Designing a nanobody against a RelE/ParE family protein

The target is a plasmid stabilization system protein of the RelE/ParE family from Enterocloster asparagiformis.

Target sequence: MFKLDYAPRAMDDLARMKDFITSRHGADVAQKSLRRITTSARRLERFPEEGPSLAGLINISTDYRYLYVRPNYLFYRIEGNCVKIVRVLNEKQDIYNILFGLSTVTDEDPI

Starting nanobody, numbered sequentially along the chain: EVQLVESGGGLVQAGGSLRLSCVASGIDIRYTPMAWYRQPPGNERDWVATILGGSPRYADSVKGRFTVSRDNAKNTLYLQMNSLEPEDTATYYCWDDKDKIWGQGTLVTVSS

This is the structural model for those sequences.
């Protein structure tokens, strides 16, 4: 089985998501939403290639893959025998800019 | 089975406009990361635009001229192309990144 690891930014993403959902829909809904994400991530321990690769989607050389856990995307990469969760982003965010713009070079209008 | 069918290509004069359609079946385009690519004659496929999440992203060469949109009821992805230039001449493809499926393509020819 692959080792599952969350990057610090992914942990921050989950914390912000939890706070946002709690404020709008209550703690029970937030907990269920986070559990759906973490359950999907745990499947990657056995099926690390379940998520499609991003490389062909945007014509950028990248080893990122994603899972869609409505309404959020879970972005990860496979690094040796480790699955690293890089970010967890809502579908309405500027995902391309967040992942690849690095807010320093490729951003044309950072928000 | 996932299928993507592009249409709306044709011959247009420089400065003109065209709207391409990509009708999808076997997927829900609301929740599927998708993209437009184009292949100029004798060249490789070039990225044009991506829909991933709420905001589309565009190649620099088409920013401000091309707009991607969706009609969820028709399960259709659109590419509105304005201010067309001869260098926009290409076969345009839509792409389903989740399933790794290309459409058949639709030819756009921009005459000077």
């Amino acid at each position: 089985m692959f080792k599952l690891d969350y990057a610090p930014r992914a942990m921050d993403d989950l914390a912000r998501m939890k706070d946002f959902i709690t404020s709008r829909h209550g703690a029970d809904v937030a907990q269920k939403s986070l559990r759906r994400i973490t359950t999907s991530a745990r499947r990657l321990e056995r099926f690390p290639e379940e998520g499609p690769s991003l490389a062909g989607l945007i014509n950028i050389s990248t080893d990122y893959r994603y899972l869609y856990v409505r309404p959020n995307y879970l972005f990860y990469r496979i690094e040796g025998n480790c699955v690293k969760i890089v970010r967890v982003l809502n579908e309405k965010q500027d995902i391309y800019n967040i992942l690849f713009g690095l807010s320093t070079v490729t951003d044309e209008d950072p928000i | 089975e996932v299928q993507l069918v592009e249409s709306g290509g044709g011959l247009v004069q420089a400065g003109g406009s065209l709207r391409l359609s990509c009708v999808a079946s076997g997927i829900d385009i609301r929740y599927t990361p998708m993209a437009w690519y184009r292949q100029p004659p004798g060249n490789e496929r070039d990225w044009v635009a991506t829909i991933l999440g709420g905001s589309p992203r565009y190649a620099d060469s088409v920013k401000g001229r091309f707009t991607v949109s969706r009609d969820n009821a028709k399960n259709t992805l659109y590419l509105q192309m304005n201010s067309l230039e001869p260098e926009d001449t290409a076969t345009y493809y839509c792409w389903d990144d989740k399933d790794k499926i290309w459409g058949q393509g639709t030819l756009v020819t921009v005459s000077s």

Every structure and binding outcome here comes from a model, and none has been measured.

Do the binder mutations Arg57Leu and Lys100Arg leave binding intact? No, they are predicted to impair it. Leucine removes a charge from CDR2, while arginine keeps one in CDR3. Neither this candidate nor the start docks convincingly, so contacts cannot explain the difference. The start remains the incumbent, our best design so far.

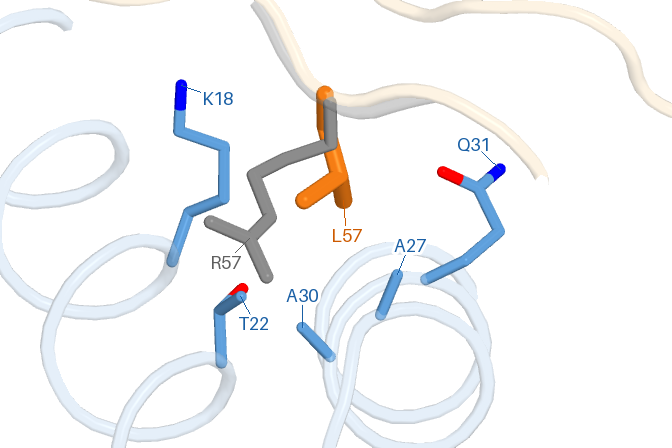
Arg57Leu, with the old binder laid onto the new pose near target Lys18, Thr22 and Gln31 (old side chain gray, new orange, target blue). These views use one predicted model apiece and draw its polar contacts as dashes; the discussion ignores those that don't recur across predictions.

What is the predicted effect of Gly54Ser with Asp97Asn? Positive, and strongly so. A credible pose now appears. In CDR2, Ser54 forms a backbone-to-backbone hydrogen bond with target Glu91. In CDR3, Asn97 rests against target Gly56 and Leu57 and hydrogen-bonds to target Tyr66 and the Ser53 backbone. Serine may steady its loop, and asparagine can donate a hydrogen bond where aspartate normally cannot, but we cannot divide the credit. Both mutations carry forward in the new incumbent.

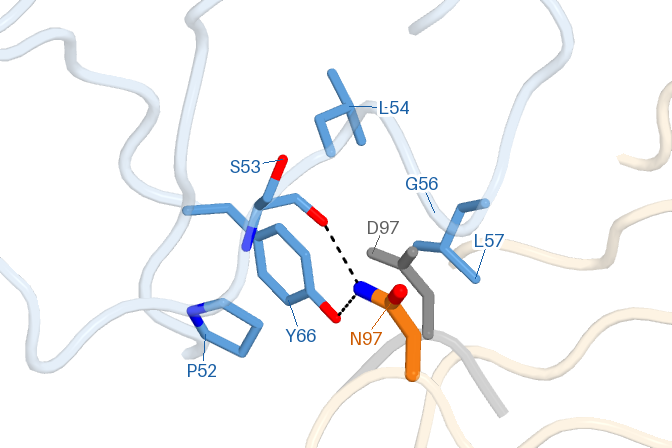
Asp97Asn among target Ser53, Gly56, Leu57 and Tyr66.

Do Tyr31Phe and Pro56Leu undermine what the incumbent does well? No, the model says they build on it. In CDR1, Phe31 gives up tyrosine's hydrogen bond to target Arg70 but still lies against Tyr68 and Arg70. In CDR2, Pro56 grazed target Tyr96, whereas Leu56 has no lasting contact. Binder Leu52 also leaves Tyr96, and binder Ser55 gains a hydrogen bond to target Asp94. Perhaps removing proline lets the loop settle, though neither mutation is tested alone. This candidate becomes the incumbent.

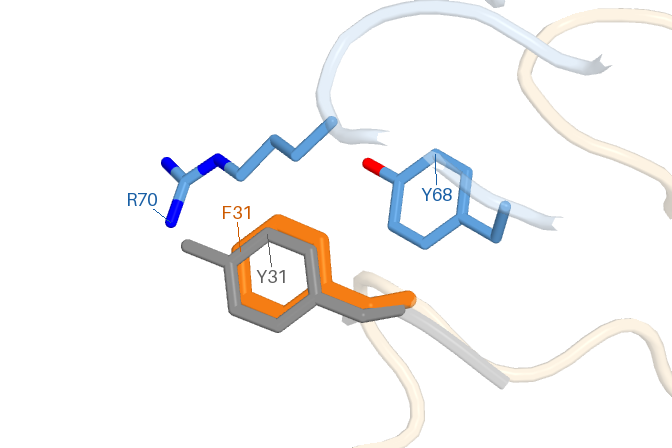
Tyr31Phe beside target Tyr68 and Arg70.

With Arg57Ala and Asn97Ser, is predicted binding increased, decreased or unchanged? Sharply decreased. Ala57 touches target Tyr96, as arginine did. Ser97 keeps target Leu57 and Tyr66 but loses Gly56 and the bond to Ser53, plausibly because it is too short. Some packing appears elsewhere, but binder Ser55 loses its bond to target Asp94. The incumbent stays.

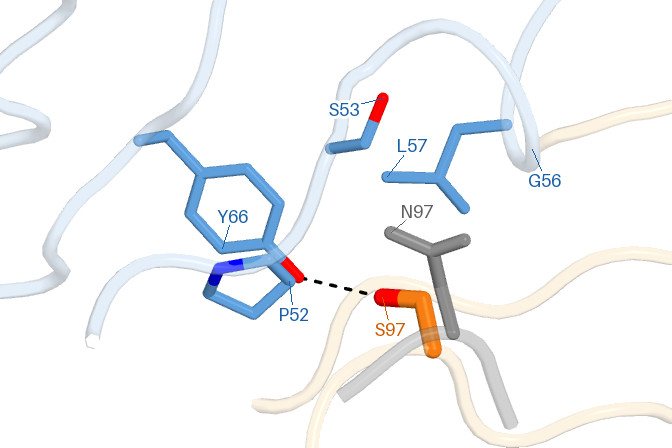
Asn97Ser near target Ser53, Gly56, Leu57 and Tyr66.

Is Arg30Ser with Thr32Leu an upgrade? No, it is a large predicted downgrade. Neither CDR1 position holds a steady contact, before or after. Binder Phe31 gains a backbone hydrogen bond to target Tyr73, and binder Asn97 slips off target Gly56. These small changes hardly explain the drop, though the original residues may help shape the loop.

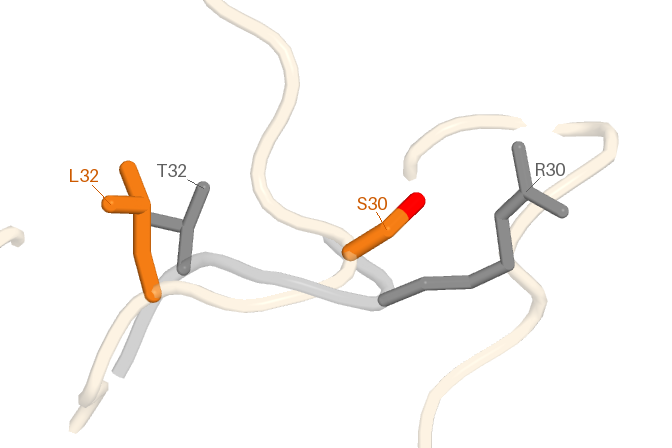
Thr32Leu and Arg30Ser, with no target residue close enough to draw.

Does Phe31Ile with Ser55Ala improve on the incumbent? No, the model makes it a long step backward. Ile31 keeps target Tyr68 and adds a backbone bond to Tyr73, but loses Arg70. Ala55 merely touches target Tyr96, having no hydroxyl to replace serine's hydrogen bonds to Asp94 and the Tyr96 backbone. Binder Asn97 also loses target Gly56 and Tyr66. New packing around Tyr96 and Leu102 apparently cannot compensate.

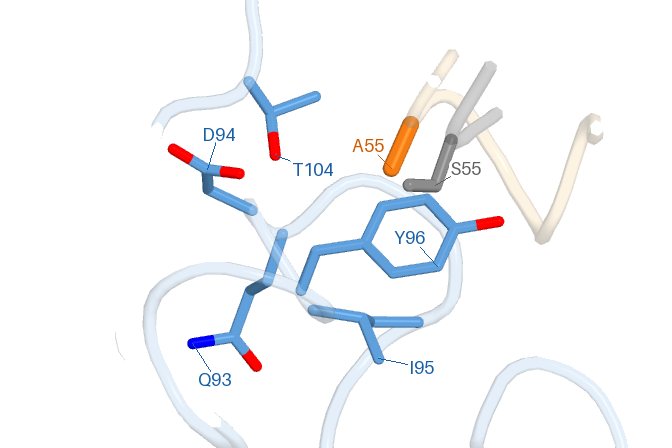
Ser55Ala near target Asp94, Ile95 and Tyr96.

Does binding survive Phe31Tyr and Lys98Leu intact? No, it is predicted to suffer badly. Tyr31 retains the ring's contacts with target Tyr68 and Arg70 and adds a backbone bond to Tyr73. In CDR3, Leu98 meets target Pro52 just as lysine did. Binder Arg57 gains a hydrogen bond to the target's Asn97, while the binder's own Asn97 loses target Gly56. Lysine's charge may matter, but the contacts give no clear explanation.

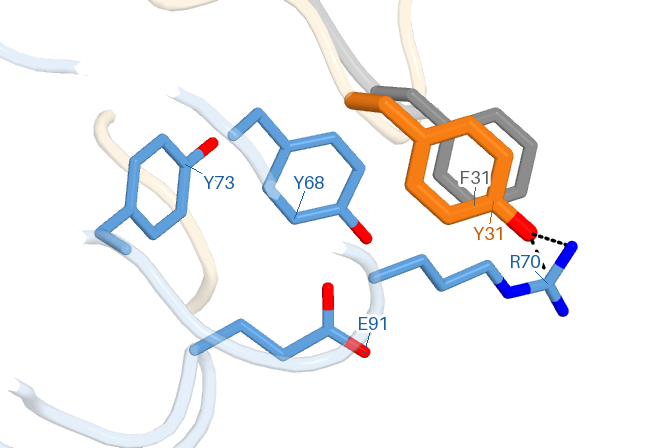
Phe31Tyr beside target Tyr68, Arg70 and Tyr73.

How do Leu52Arg and Ser54Asp affect predicted binding? Negatively, and by a lot. The binder adopts a different pose. Leu52 lay against target Tyr73 and Ile95, whereas Arg52 meets Asp94. Asp54 still touches target Lys92, but its backbone bond moves from Glu91 to Lys92. A charged side chain probably suits leucine's hydrophobic patch poorly.

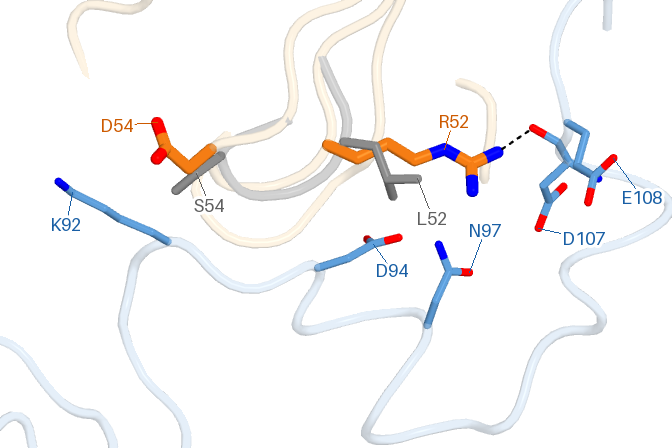
Leu52Arg and Ser54Asp, with the old binder laid onto the new pose near target Lys92 and Asp94.

Do Ser55Phe and Arg57Val undermine the incumbent? Yes, according to the model. Val57 keeps arginine's contact with target Tyr96. Phe55 spreads across target Gln93, Asp94, Thr104 and Thr106 but forfeits serine's hydrogen bonds. The pose shifts, and binder Ser54 leaves the side of target Lys92 while gaining a backbone bond to Asp107. Broader contact seems a poor trade for a precise polar fit.

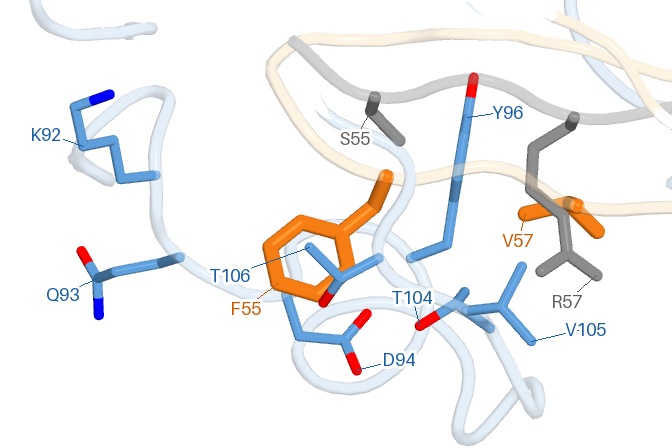
Ser55Phe and Arg57Val near target Gln93, Asp94, Tyr96, Thr104 and Thr106.

How should we classify predicted binding with Gly53Leu and Arg57Tyr? Greatly decreased. In the incumbent, Gly53 of CDR2 just brushes target Tyr73 and Glu91, and Arg57 leans on Tyr96. The candidate has no reliable pose. Glycine may provide room or a backbone bend that leucine cannot, although the tyrosine could share the blame.

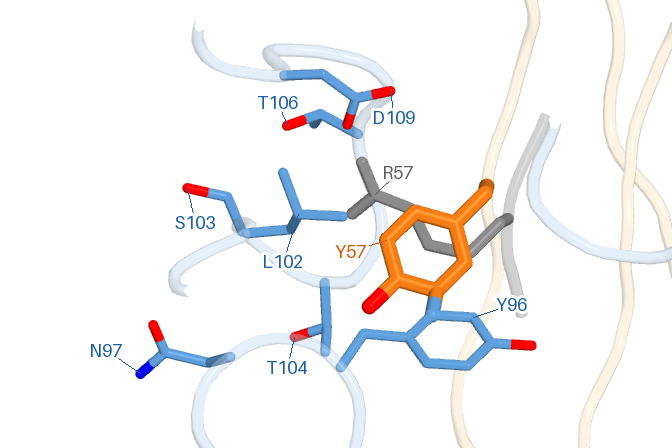
Arg57Tyr near target Tyr96, Leu102 and Thr104.

Would Gly53Glu with Ser54Pro be an upgrade? No, a steep downgrade is predicted. Glu53 only grazes target Glu91, a like charge. Pro54 keeps target Lys92 but loses the backbone bond to Glu91, as we might expect of a residue with no amide hydrogen. The pose shifts, breaking the bonds from binder Trp47 to the target Leu57 backbone and from binder Ser55 to target Asp94.

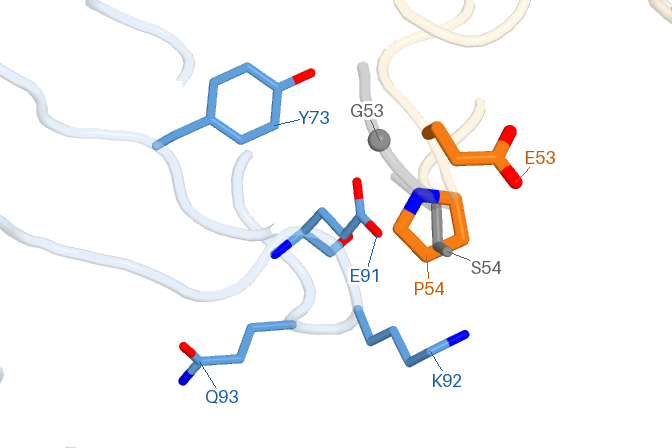
Ser54Pro and Gly53Glu near target Tyr73, Glu91 and Lys92.

Is Gly53Glu with Ser55Leu an improvement? No, it is modelled as a major step back. No dependable pose remains. The candidate gives up both the glycine beside target Tyr73 and Glu91 and the hydroxyl serving Asp94, and either loss could matter.

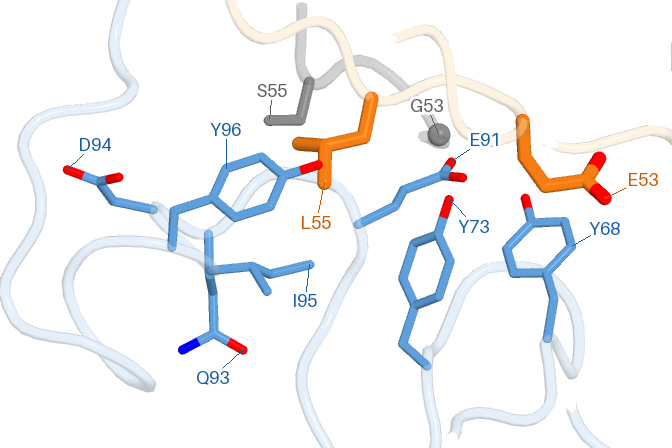
Ser55Leu and Gly53Glu near target Tyr73, Glu91, Asp94 and Tyr96.

Do Arg57Leu and Asn97Asp preserve binding? No, they are predicted to weaken it severely. In a shifted pose, binder Leu57 adds target Ile58 and Leu102 to the Tyr96 contact. Asp97 bonds to target Tyr66 and the Leu57 backbone but loses Ser53 and Gly56. Binder Ser55 loses its bond to target Asp94, and binder Lys98 leaves Pro52. Since serine at 97 also missed Ser53, the amide's reach and ability to donate both seem useful.

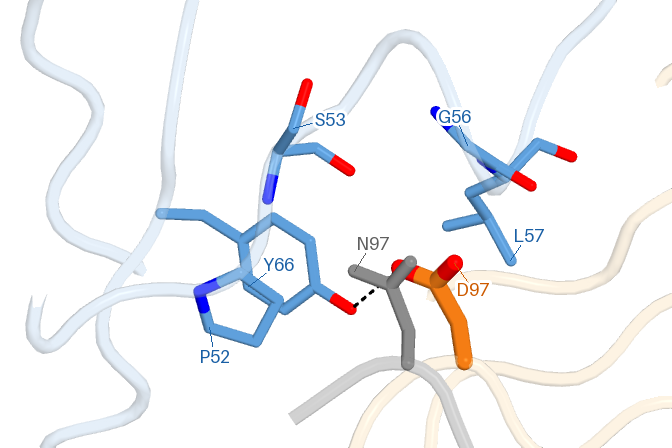
Asn97Asp among target Ser53, Gly56, Leu57 and Tyr66.

What verdict sums up the predicted effect of Phe31Arg and Arg57Lys? Negative. Lys57 preserves the charge and the contact with target Tyr96. Arg31 keeps target Tyr68 but loses Arg70. Like charges may repel here, though isoleucine lost Arg70 too, so the missing ring is the simpler inference.

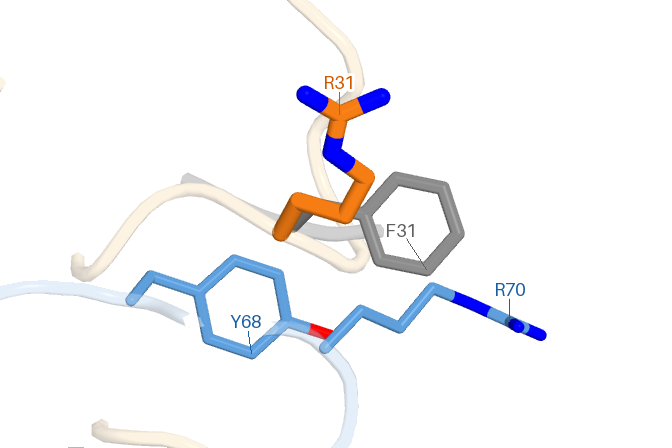
Phe31Arg beside target Tyr68 and Arg70.

Do Phe31Trp and Ser54Thr erode the incumbent's strengths? Yes, the prediction is that they do. Yet Trp31 still covers target Tyr68 and Arg70, and Thr54 keeps serine's contacts while adding hydrogen bonds to the backbone of target Glu91 and Lys92. The contacts do not account for the decline, although the extra bulk might cause strain.

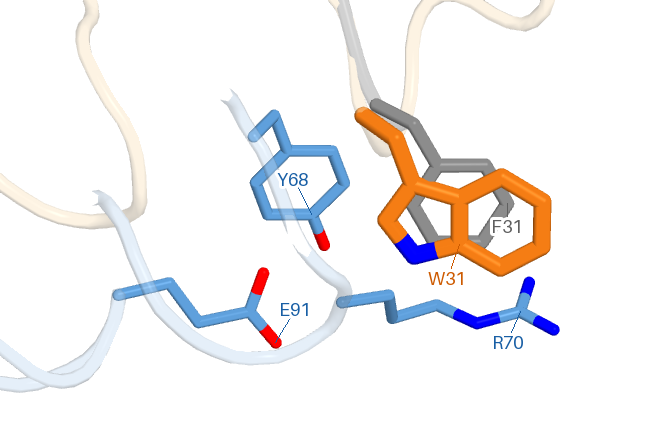
Phe31Trp near target Tyr68, Arg70 and Glu91.

Do Gly53Arg and Trp95Pro raise predicted binding, lower it or leave it unchanged? They lower it steeply, leaving no trustworthy pose. Arginine might crowd target Tyr73 and Glu91, as other replacements for this glycine may have done. Proline removes the CDR3 tryptophan that hydrogen-bonded to the target Gly56 backbone, and may distort the binder's own strand.

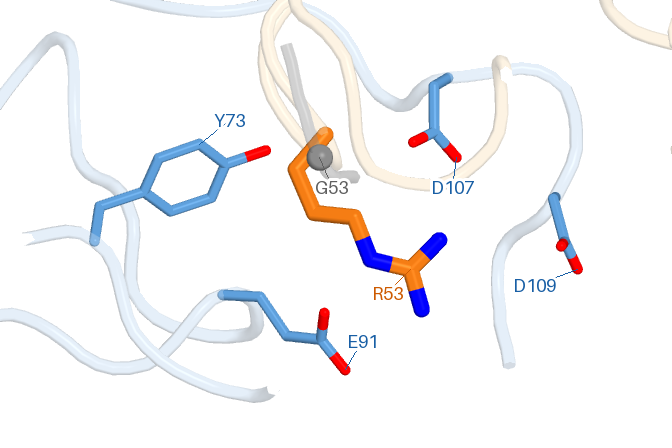
Gly53Arg near target Tyr73, Glu91, Asp107 and Asp109.

Is Thr50Phe with Leu52Phe an upgrade? No, the model sees a heavy downgrade. In CDR2, Phe50 touches target Leu57 and Tyr96 but loses threonine's bond to the Leu57 backbone. Phe52 adds target Tyr66 and Phe75 to leucine's Tyr73 and Ile95. Meanwhile binder Pro33 loses target Tyr73, and binder Asn97 loses Gly56 and Tyr66. The two rings probably crowd out their neighbours.

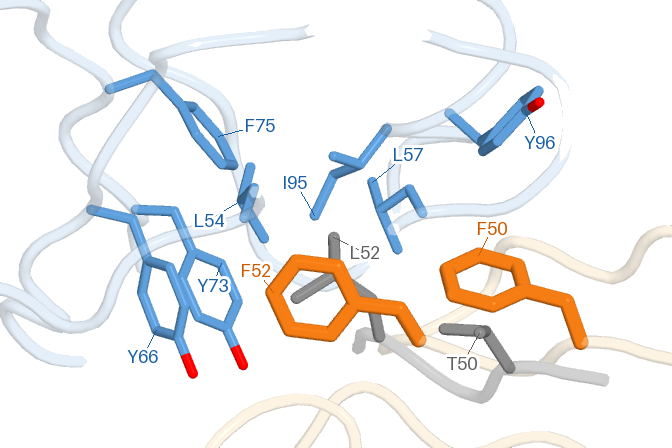
Leu52Phe and Thr50Phe among target Leu57, Tyr66, Tyr73, Phe75, Ile95 and Tyr96.

The best design overall is therefore the third candidate, carrying Tyr31Phe, Gly54Ser, Pro56Leu and Asp97Asn. It has a confidently modelled interface and is predicted to bind far better than the start.

Final sequence: EVQLVESGGGLVQAGGSLRLSCVASGIDIRFTPMAWYRQPPGNERDWVATILGSSLRYADSVKGRFTVSRDNAKNTLYLQMNSLEPEDTATYYCWDNKDKIWGQGTLVTVSS

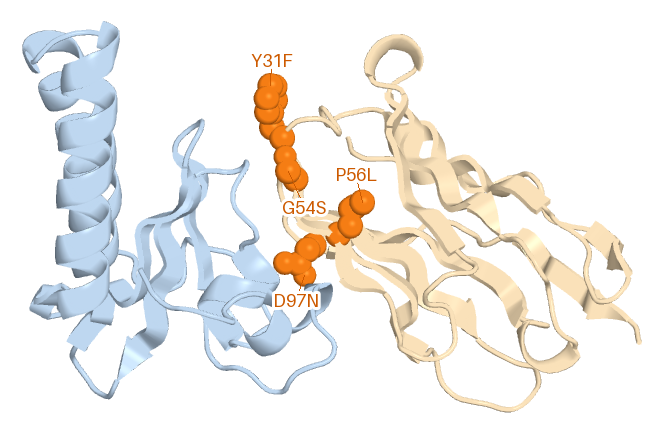
The whole final complex, with the target pale blue, the binder pale orange and side chains that differ from the start as orange spheres.

So what does this target want? The predictions favor hydrogen bonds to its backbone from Ser53 to Leu57, supplied by binder Tyr37, Trp47, Thr50, Trp95 and an amide at 97, which also bonds to target Tyr66. They favor small residues in CDR2: glycine at 53, serine at 54 against target Glu91 and Lys92, and serine at 55 for Asp94 and the Tyr96 backbone. Moderate hydrophobic groups complete the fit, with binder Phe31 on target Tyr68 and Arg70, Pro33 on Leu57, Tyr66 and Tyr73, and Leu52 on Tyr73 and Ile95. At the edges, binder Arg57 meets target Tyr96 and Lys98 meets Pro52.

Because mutations came in pairs, each single preference remains an inference. Still, the predictions argue against side chains at binder position 53, charge at 52, paired rings at 50 and 52, proline at 54 or 95, and casual changes beside Phe31. Above all, they favor keeping the hydrogen bonds of Ser55 and Asn97 over trading them for more hydrophobic contact.